Designing a nanobody against a LuxR C-terminal-related regulator

A binder at this site had to meet two kinds of chemistry at once: helices bearing leucines among polar side chains, and an adjoining loop crowded with charges. Covering hydrophobic surface is generally rewarding, but covering a charge strips away its water and calls for a partner in return. The target was a LuxR C-terminal-related transcriptional regulator from Actinomycetes, possibly a single domain of it, and the binder was a nanobody.

Target sequence: MLDALLSNIRKPPSALLDNLSAQDLQLWTLLATGMETGDIAHRMLVSERTAKRMVAALLHKLGVSNRIAAAALAGRYRLLDDVAEPGRIS

Starting nanobody: EVQLVESGGGLVQAGGSLRLSCAASGSDIIFYLSRWYRQAPGKQRELVASIDIIDRTKYVDSVKGRFTISRDNAENTLYLQMNSLKPEDTAVYYCWDRSFRSGGKDYWGQGTQVTVSS

Here is the predicted structure of the unmutated complex.
């Protein structure tokens, strides 16, 4: 299942990245950190209904069907900050 | 092609303040993971501060409470506010960004000198 979802979004990285807004990247990052939809709504100053709609639209843009697949894809595109290891330069 | 250009460095007395800016030019960029690094003479380049697209920040212990990283997405500019400067803060400061638009590439600025005199 995950492999099929990833193959459905194996578009060239620049094409996928060019179609995403800053808000899309914010939402994607929030999902990847495991934030629940209610907390996303509060963070983005929208209703829960609006947050659910935004998540659904993002999943559609990413070509995935659920947040687990979206989080896995976020790892592939290196969305999460790895500076928990001080002094590392790479 | 994207260029990151730092500005705001200079000579300042201990206890003083400086604000560094890092402006992106040349293309449409989204600052989604950004960092300031610094390198003092004879030392390795070290991470100073980072900020991600959801505004989570991290700092090296030696600058906590004195430095603040921030970002202005409308101006495509990354900032480092440096307060209560000490001579040990003397270094070349570099901005770094993992841009999401231009293929998810990592970009470095060329650096700006900060010199803190006693």
């Amino acid at each position: 299942m995950l492999d099929a979802l990833l193959s459905n979004i194996r578009k060239p990285p620049s094409a996928l990245l060019d179609n995403l807004s800053a808000q899309d990247l914010q939402l994607w990052t929030l999902l990847a950190t495991g934030m629940e939809t209610g907390d996303i709504a509060h963070r983005m100053l929208v209703s829960e209904r609006t947050a659910k709609r935004m998540v659904a639209a993002l999943l559609h843009k990413l070509g995935v069907s659920n947040r687990i697949a979206a989080a896995a894809l976020a790892g592939r595109y290196r969305l999460l900050d790895d500076v928990a290891e001080p002094g590392r330069i790479s | 092609e994207v260029q990151l250009v730092e500005s705001g460095g200079g000579l300042v007395q201990a206890g003083g303040s400086l604000r560094l800016s890092c402006a992106a030019s040349g293309s449409d960029i989204i600052f989604y993971l950004s960092r300031w690094y610094r390198q003092a003479p004879g030392k390795q380049r070290e991470l100073v501060a980072s900020i991600d697209i959801i505004d989570r920040t991290k700092y090296v212990d030696s600058v906590k409470g004195r430095f603040t990283i921030s970002r202005d997405n409308a101006e495509n500019t990354l900032y480092l506010q440096m307060n209560s400067l000490k001579p040990e803060d003397t270094a070349v400061y570099y901005c770094w960004d993992r841009s999401f638009r231009s293929g998810g590439k990592d970009y470095w600025g060329q650096g700006t000198q900060v010199t803190v005199s006693s």

All structures and effects on binding described here were computed, and none was measured. Residues are numbered sequentially along each chain, without an antibody numbering scheme.

In the starting model, the nanobody's Ile30, Ile53, Ile54 and Phe100 lay against the target's helices, while its Arg35, Ser50, Arg98 and Asp106 engaged the target loop around Arg78, Asp81 and Asp82. Each round was compared with the parent sequence, the best design up to that point.

Round 1. Ser50 to Thr, in the nanobody's CDR2, left predicted binding about the same. Serine had hydrogen-bonded to target Asp81, whereas threonine, with its extra methyl group, leaned on target Val83. The pose shifted, and the binder's Arg35 lost its salt bridge to Asp81. The exchange brought no net benefit, so serine stayed.

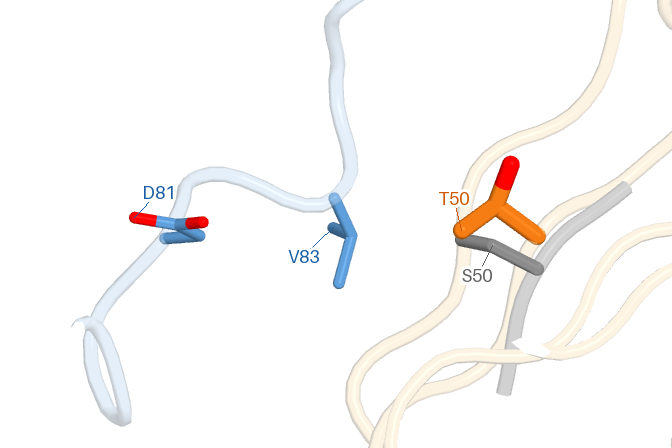
Ser50 to Thr near Asp81 and Val83, with the old side chain gray, the new one orange and target residues blue. In every panel, a dashed line is a polar contact in that particular model; the description keeps to bonds found in a majority of the models.

Round 2. Leu33 to Ile, in CDR1, strengthened the modelled interaction. Both side chains rested against target Asp81, and the binder's Ile30 now also reached target Ser21. Branching closer to the backbone may have seated CDR1 better, though the contacts offered little explanation. This variant became the parent sequence.

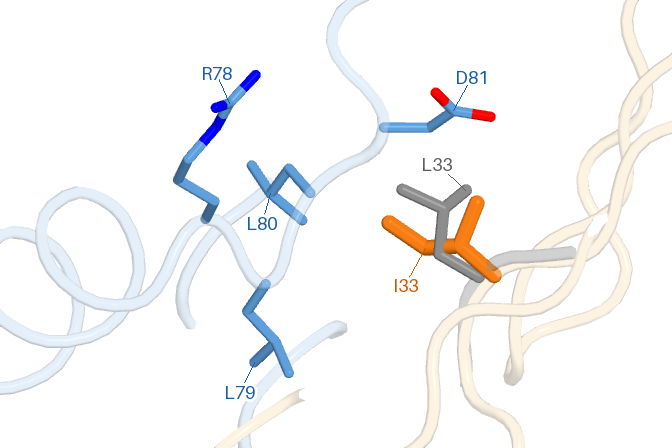
Leu33 to Ile beside target Arg78, Leu79, Leu80 and Asp81.

Round 3. Phe31 to Tyr, Ile53 to Leu and Asp106 to Glu were together predicted to bind worse, and were dropped. Neither aromatic at 31 made a lasting contact, while the longer Glu106 in CDR3 gained a salt bridge to target Arg78. In CDR2, Ile53 had covered target Leu25, Gln26 and Thr29 and hydrogen-bonded through its backbone to Gln26. Leucine kept only Leu25, a plausible source of the loss.

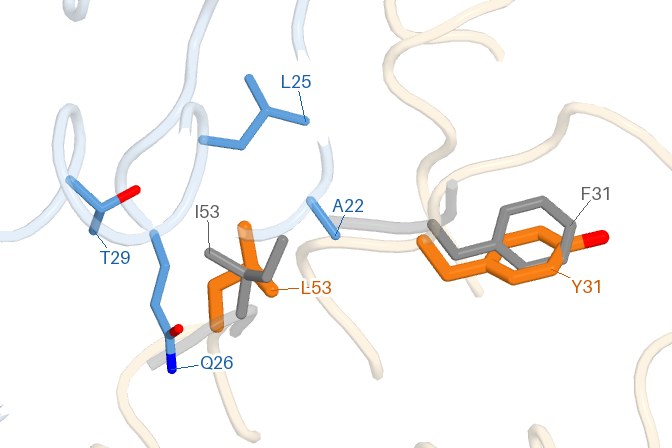
Ile53 to Leu and Phe31 to Tyr near target Ala22, Leu25, Gln26 and Thr29.

Round 4. Ile53 to Leu alone was strongly disfavored by the calculation. Leucine still met target Leu25 and Gln26, but lost Thr29 and the backbone hydrogen bond to Gln26. In this pose, isoleucine's shape apparently suited the helix better, and it was retained.

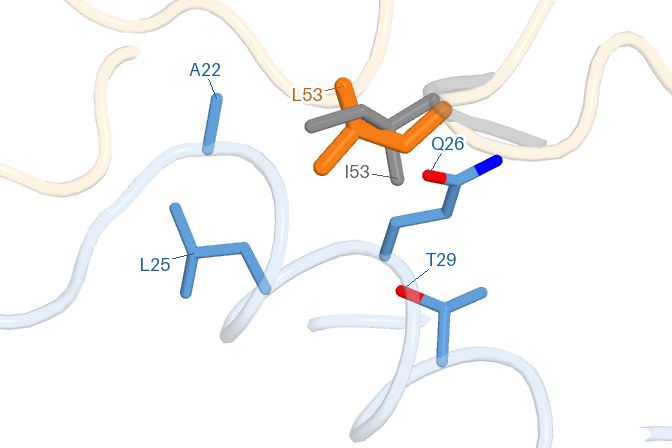
Ile53 to Leu beside target Ala22, Leu25, Gln26 and Thr29.

Round 5. Ile30 to Ala, Phe31 to Tyr and Gly104 to Val jointly improved predicted binding and were carried forward. Alanine gave up CDR1 contacts with target Ser21, Ala22 and Leu25, and Tyr31 had no consistent partner. Val104 in CDR3, however, placed a hydrophobic side chain against target Tyr77, where glycine had offered none. The pose shifted: the binder's Ile33 and Ile53 reached target Leu79, and Ile53 lost its hydrogen bond to Gln26. No single mutation could be credited.

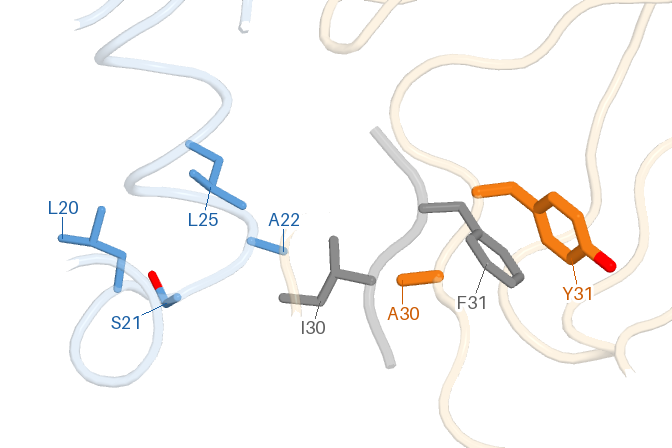
Ile30 to Ala and Phe31 to Tyr near target Leu20, Ser21, Ala22 and Leu25.

Round 6. Ile53 to Leu, on this new parent sequence, made little difference to the modelled interaction and was not kept. Leucine held target Leu79 but released Leu25, Gln26 and Thr29, while the binder's Tyr31 gained contact with target Ser21 and a hydrogen bond to the Ala22 backbone. That compensation, with the Gln26 hydrogen bond already gone, may explain the contrast with round 4.

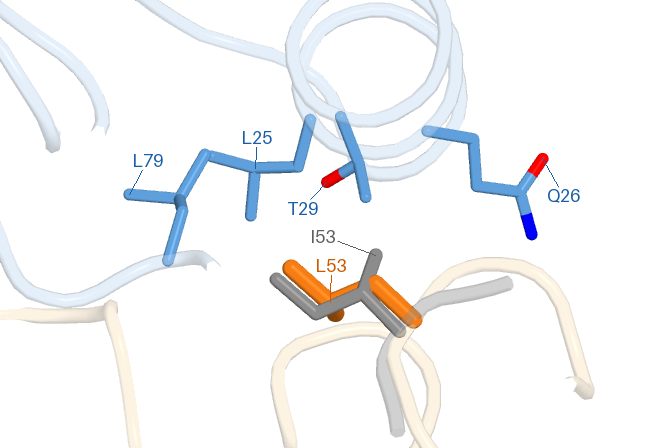
Ile53 to Leu among target Leu25, Gln26, Thr29 and Leu79.

Round 7. Val104 to Asp was expected to hurt binding badly. Aspartate formed a salt bridge with target Arg78 in place of valine's contact with Tyr77, and the binder's Ile53 slipped off target Thr29 and Leu79. The new ion pair probably could not repay the lost hydrophobic contact and the cost of dehydrating a carboxylate. Valine stayed.

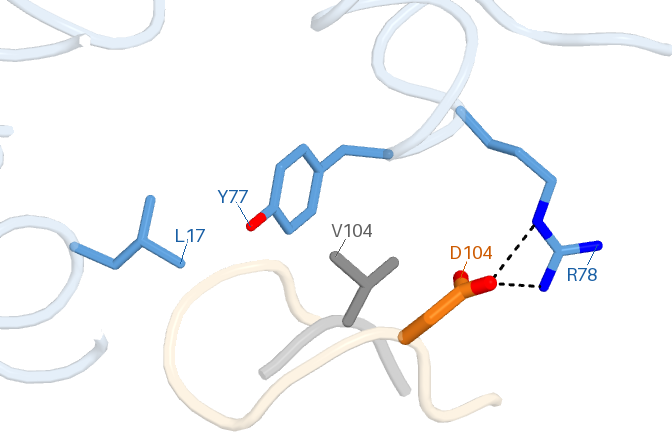
Val104 to Asp near target Leu17, Tyr77 and Arg78.

Round 8. Arg98 to Asp, in CDR3, was predicted to bind far worse and was discarded. Despite their like charges, arginine had lain along target Arg78 and hydrogen-bonded to its backbone. Aspartate might look complementary, but it is short and cannot donate that bond. The variant could not be placed reliably on the target.

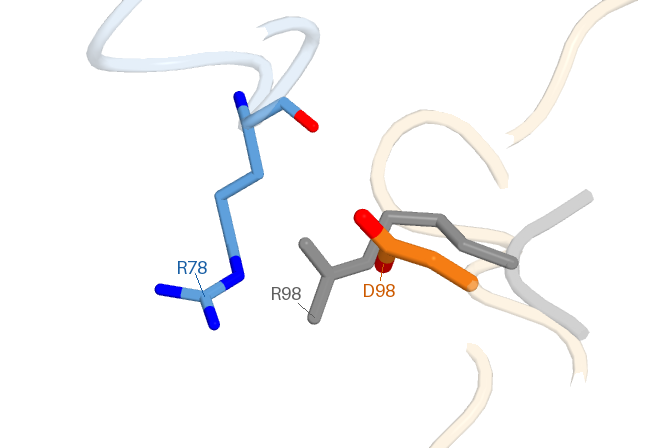
Arg98 to Asp, overlaid on the parent pose, beside target Arg78.

Round 9. Ser34 to Leu, Ile53 to Leu and Asp106 to Glu were favored by the calculation as a set, giving the next parent sequence. Position 34 in CDR1 had no regular target contact either way, and Leu53 kept only target Leu79. Glu106 bridged to target Arg78, which aspartate had not steadily reached. The binder's Tyr31 engaged target Ser21 and Ala22, and its Arg35 gained a salt bridge to target Asp82. Leu53 alone had been neutral, so the gain presumably involved one or both of the other mutations.

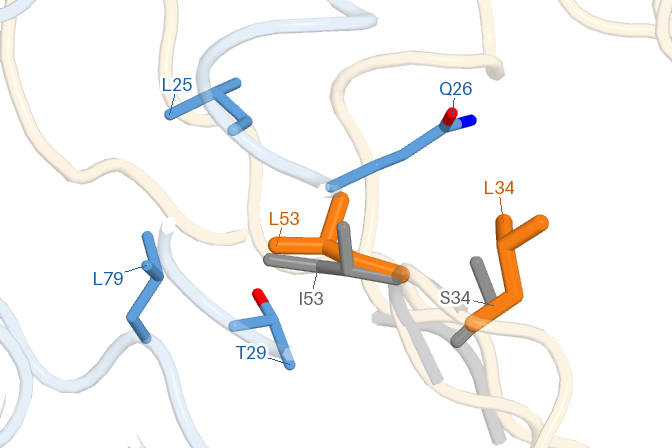
Ile53 to Leu and Ser34 to Leu, shown with target Leu25, Gln26, Thr29 and Leu79.

Round 10. Ser50 to Phe, Ile54 to Gln and Arg98 to Glu made the modelled interaction much weaker, with no trustworthy pose, and were rejected. In the parent sequence, Ser50 had hydrogen-bonded to target Asp81, Ile54 had covered target Gln26, Thr29 and Leu30, and Arg98 had acquired a salt bridge to target Asp82. Added bulk, lost hydrophobicity and charge reversal could each have contributed.

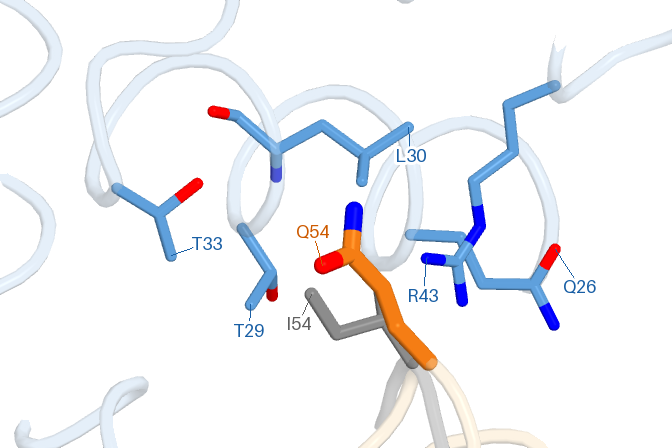
Ile54 to Gln, overlaid on the parent pose, near target Gln26, Thr29, Leu30, Thr33 and Arg43.

Round 11. With Tyr31 to Trp, Arg35 to Lys and Glu106 to Trp, predicted binding fell sharply, and none was kept. Trp31 extended to target Leu20 but lacked tyrosine's hydrogen bond to the Ala22 backbone. Lys35 bridged to target Asp81 only, where arginine's broader head had also held Asp82. Trp106 lost the salt bridge to target Arg78. Larger rings seemingly did not compensate for these polar losses.

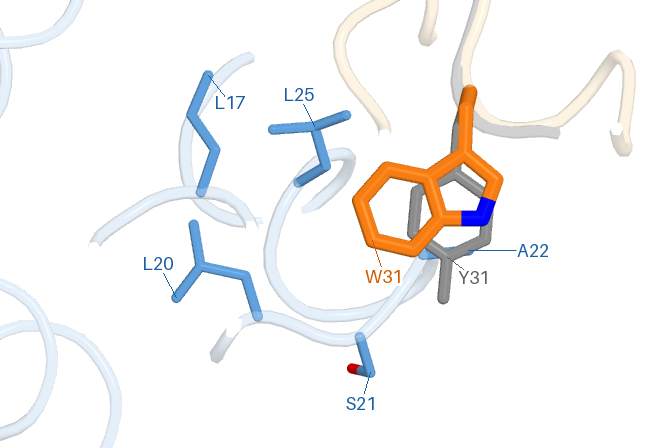
Tyr31 to Trp near target Leu17, Leu20, Ser21, Ala22 and Leu25.

Round 12. The calculation strongly disfavored Ala30 to Phe, Phe100 to Ile and Glu106 to Phe, so the parent sequence stood. Alanine had grazed target Ala22, and Phe30 found no stable partner. Ile100 in CDR3 kept target Leu25 and Leu79 but lost Arg78, which Phe106 merely brushed in place of the salt bridge. A looser hold on Arg78 was one possible cause.

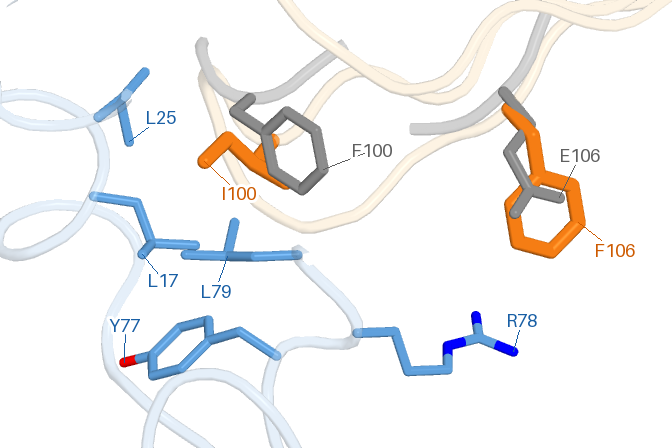
Phe100 to Ile and Glu106 to Phe near target Leu17, Leu25, Tyr77, Arg78 and Leu79.

Round 13. Phe100 to Leu alone gave a far weaker modelled interaction and was set aside. The ring had spanned target Leu25, Arg78 and Leu79, whereas leucine reached only Leu79. The binder's Arg101 also lost its hydrogen bonds to the target backbone. Hydrophobicity alone appeared insufficient without the ring's broad, flat face.

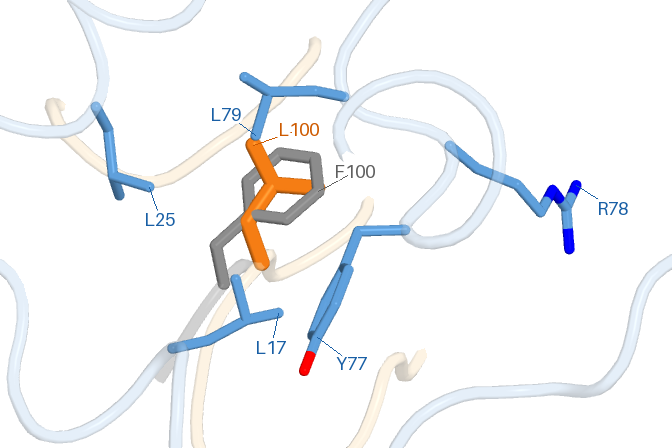
Phe100 to Leu among target Leu17, Leu25, Tyr77, Arg78 and Leu79.

Round 14. Arg56 to Thr, in CDR2, was expected neither to help nor to hurt, and was not adopted. Arginine had only skimmed target Thr33 and Leu80, and threonine similarly skimmed target Arg43, consistent with a peripheral position. The binder's Phe100 lost target Leu25 and its Arg101 lost hydrogen bonds without evident cost, so those losses alone may not explain round 13.

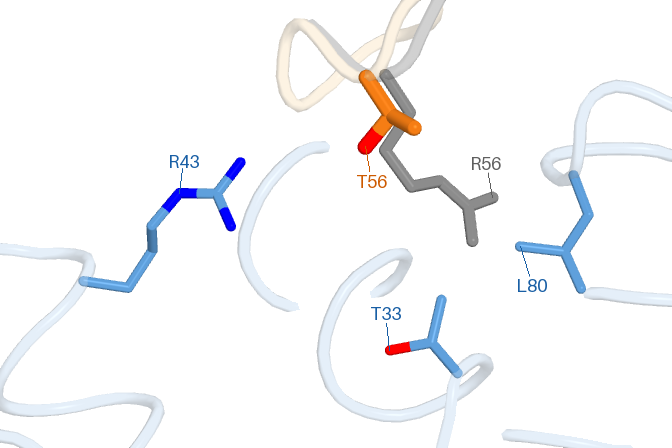
Arg56 to Thr near target Thr33, Arg43 and Leu80.

Round 15. Tyr31 to Asn, Ile33 to Tyr and Arg101 to Tyr were predicted to bind much worse and went no further. Previously, Tyr31 had covered target Ser21, Ala22 and Leu25, Ile33 had rested on target Asp81, and Arg101 had hydrogen-bonded to the backbone of target Leu17 and Leu20. No dependable pose emerged, so lost coverage at 31 and crowding at 33 remained conjectures.

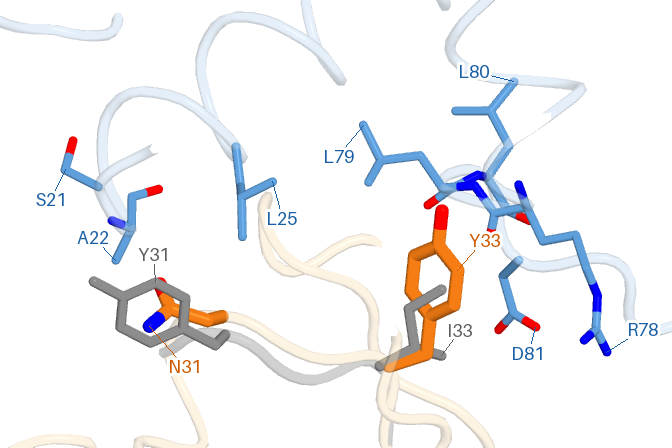
Tyr31 to Asn and Ile33 to Tyr, overlaid on the parent pose, near target Ser21, Ala22, Leu25 and Arg78 through Asp81.

Round 16. Arg98 to Asp, now on the round 9 parent sequence, was again heavily disfavored by the calculation and rejected. The complex could not be modelled with confidence. Besides removing arginine's hold on target Arg78, the mutation would have replaced a salt bridge to target Asp82 with likely repulsion.

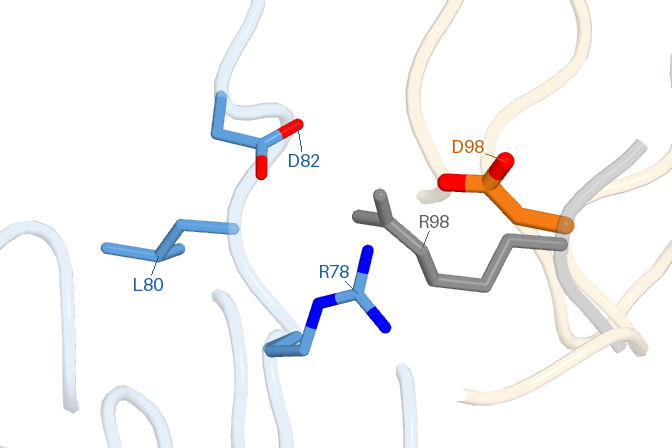
Arg98 to Asp, overlaid on the parent pose, near target Arg78, Leu80 and Asp82.

Round 17. Arg101 to Lys, in CDR3, left the modelled interaction essentially unchanged, and arginine remained. Lysine made only glancing contact with target Asp18 and lost the hydrogen bonds to the Leu17 and Leu20 backbone. As in round 14, those bonds appeared dispensable.

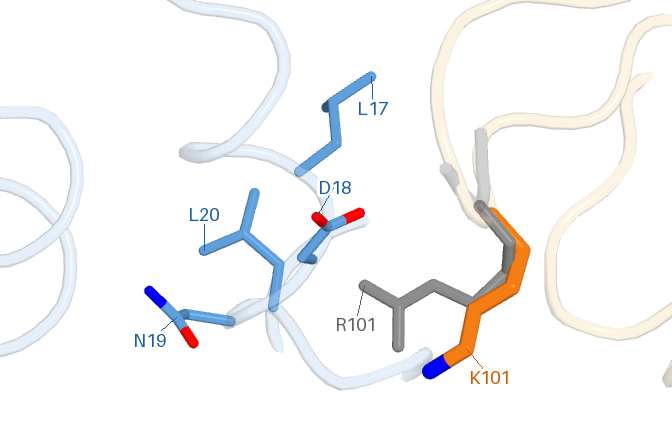
Arg101 to Lys beside target Leu17, Asp18, Asn19 and Leu20.

Round 18. Phe100 to Asp was expected to be very damaging to binding and was discarded. It left no credible pose. A small carboxylate could hardly replace the ring across target Leu25, Arg78 and Leu79, and would probably be costly to bury between leucines.

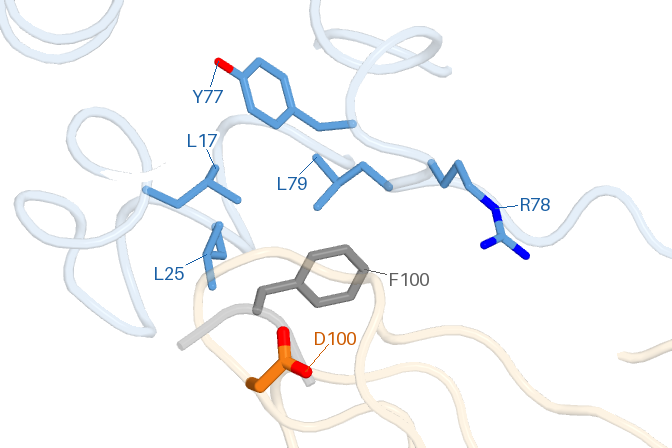
Phe100 to Asp, overlaid on the parent pose, among target Leu17, Leu25, Tyr77, Arg78 and Leu79.

Round 19. Ile33 to Asn weakened predicted binding and was not retained. Asparagine still touched target Asp81 and added a hydrogen bond to the Leu79 backbone. However, the binder's Arg35 and Arg98 lost their salt bridges to target Asp82, and its Ser50 lost the hydrogen bond to Asp81. Isoleucine may have helped position this surrounding polar network.

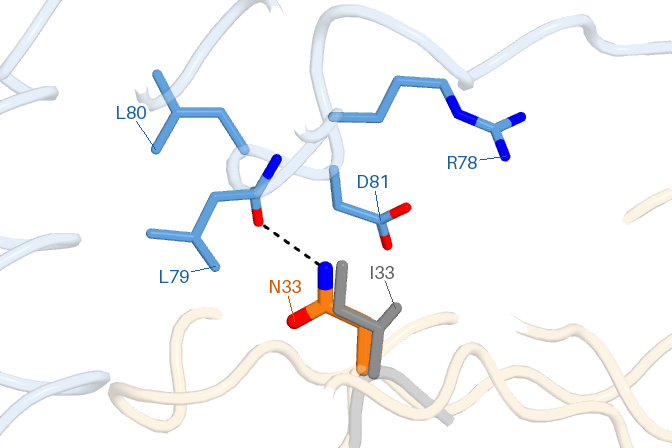
Ile33 to Asn beside target Arg78, Leu79, Leu80 and Asp81.

The best design overall came from round 9. It carried Ala30, Tyr31, Ile33, Leu34, Leu53, Val104 and Glu106, had a confidently modelled interface, and was predicted to bind far better than the start.

Final nanobody: EVQLVESGGGLVQAGGSLRLSCAASGSDIAYYILRWYRQAPGKQRELVASIDLIDRTKYVDSVKGRFTISRDNAENTLYLQMNSLKPEDTAVYYCWDRSFRSGVKEYWGQGTQVTVSS

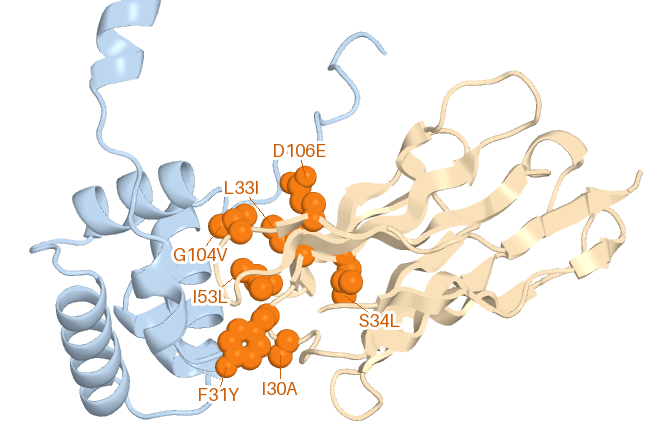
The final complex, with the target pale blue, the binder pale orange and side chains differing from the start as orange spheres.

For this target, the predictions favored hydrophobic cover beside a well-placed polar network. The clearest preferences were the binder's Phe100 across target Leu25, Arg78 and Leu79, its Arg98 against target Arg78 and Asp82, its nonpolar Val104 on target Tyr77, and its branched Ile33 beside target Asp81. With less direct evidence, they favored Tyr31 and Ile54 on the target's helices, Arg35 and a small hydroxyl side chain at 50 toward the acidic loop, and Glu106 opposite target Arg78. Binder positions 56 and 101 tolerated the single mutations tried, while the preference at 53 depended on the surrounding sequence. The changes to avoid, by these calculations, were acids at binder positions 98, 100 and 104, an aliphatic replacement for the ring at 100, and a new polar contact gained at the expense of the network around target Asp81 and Asp82.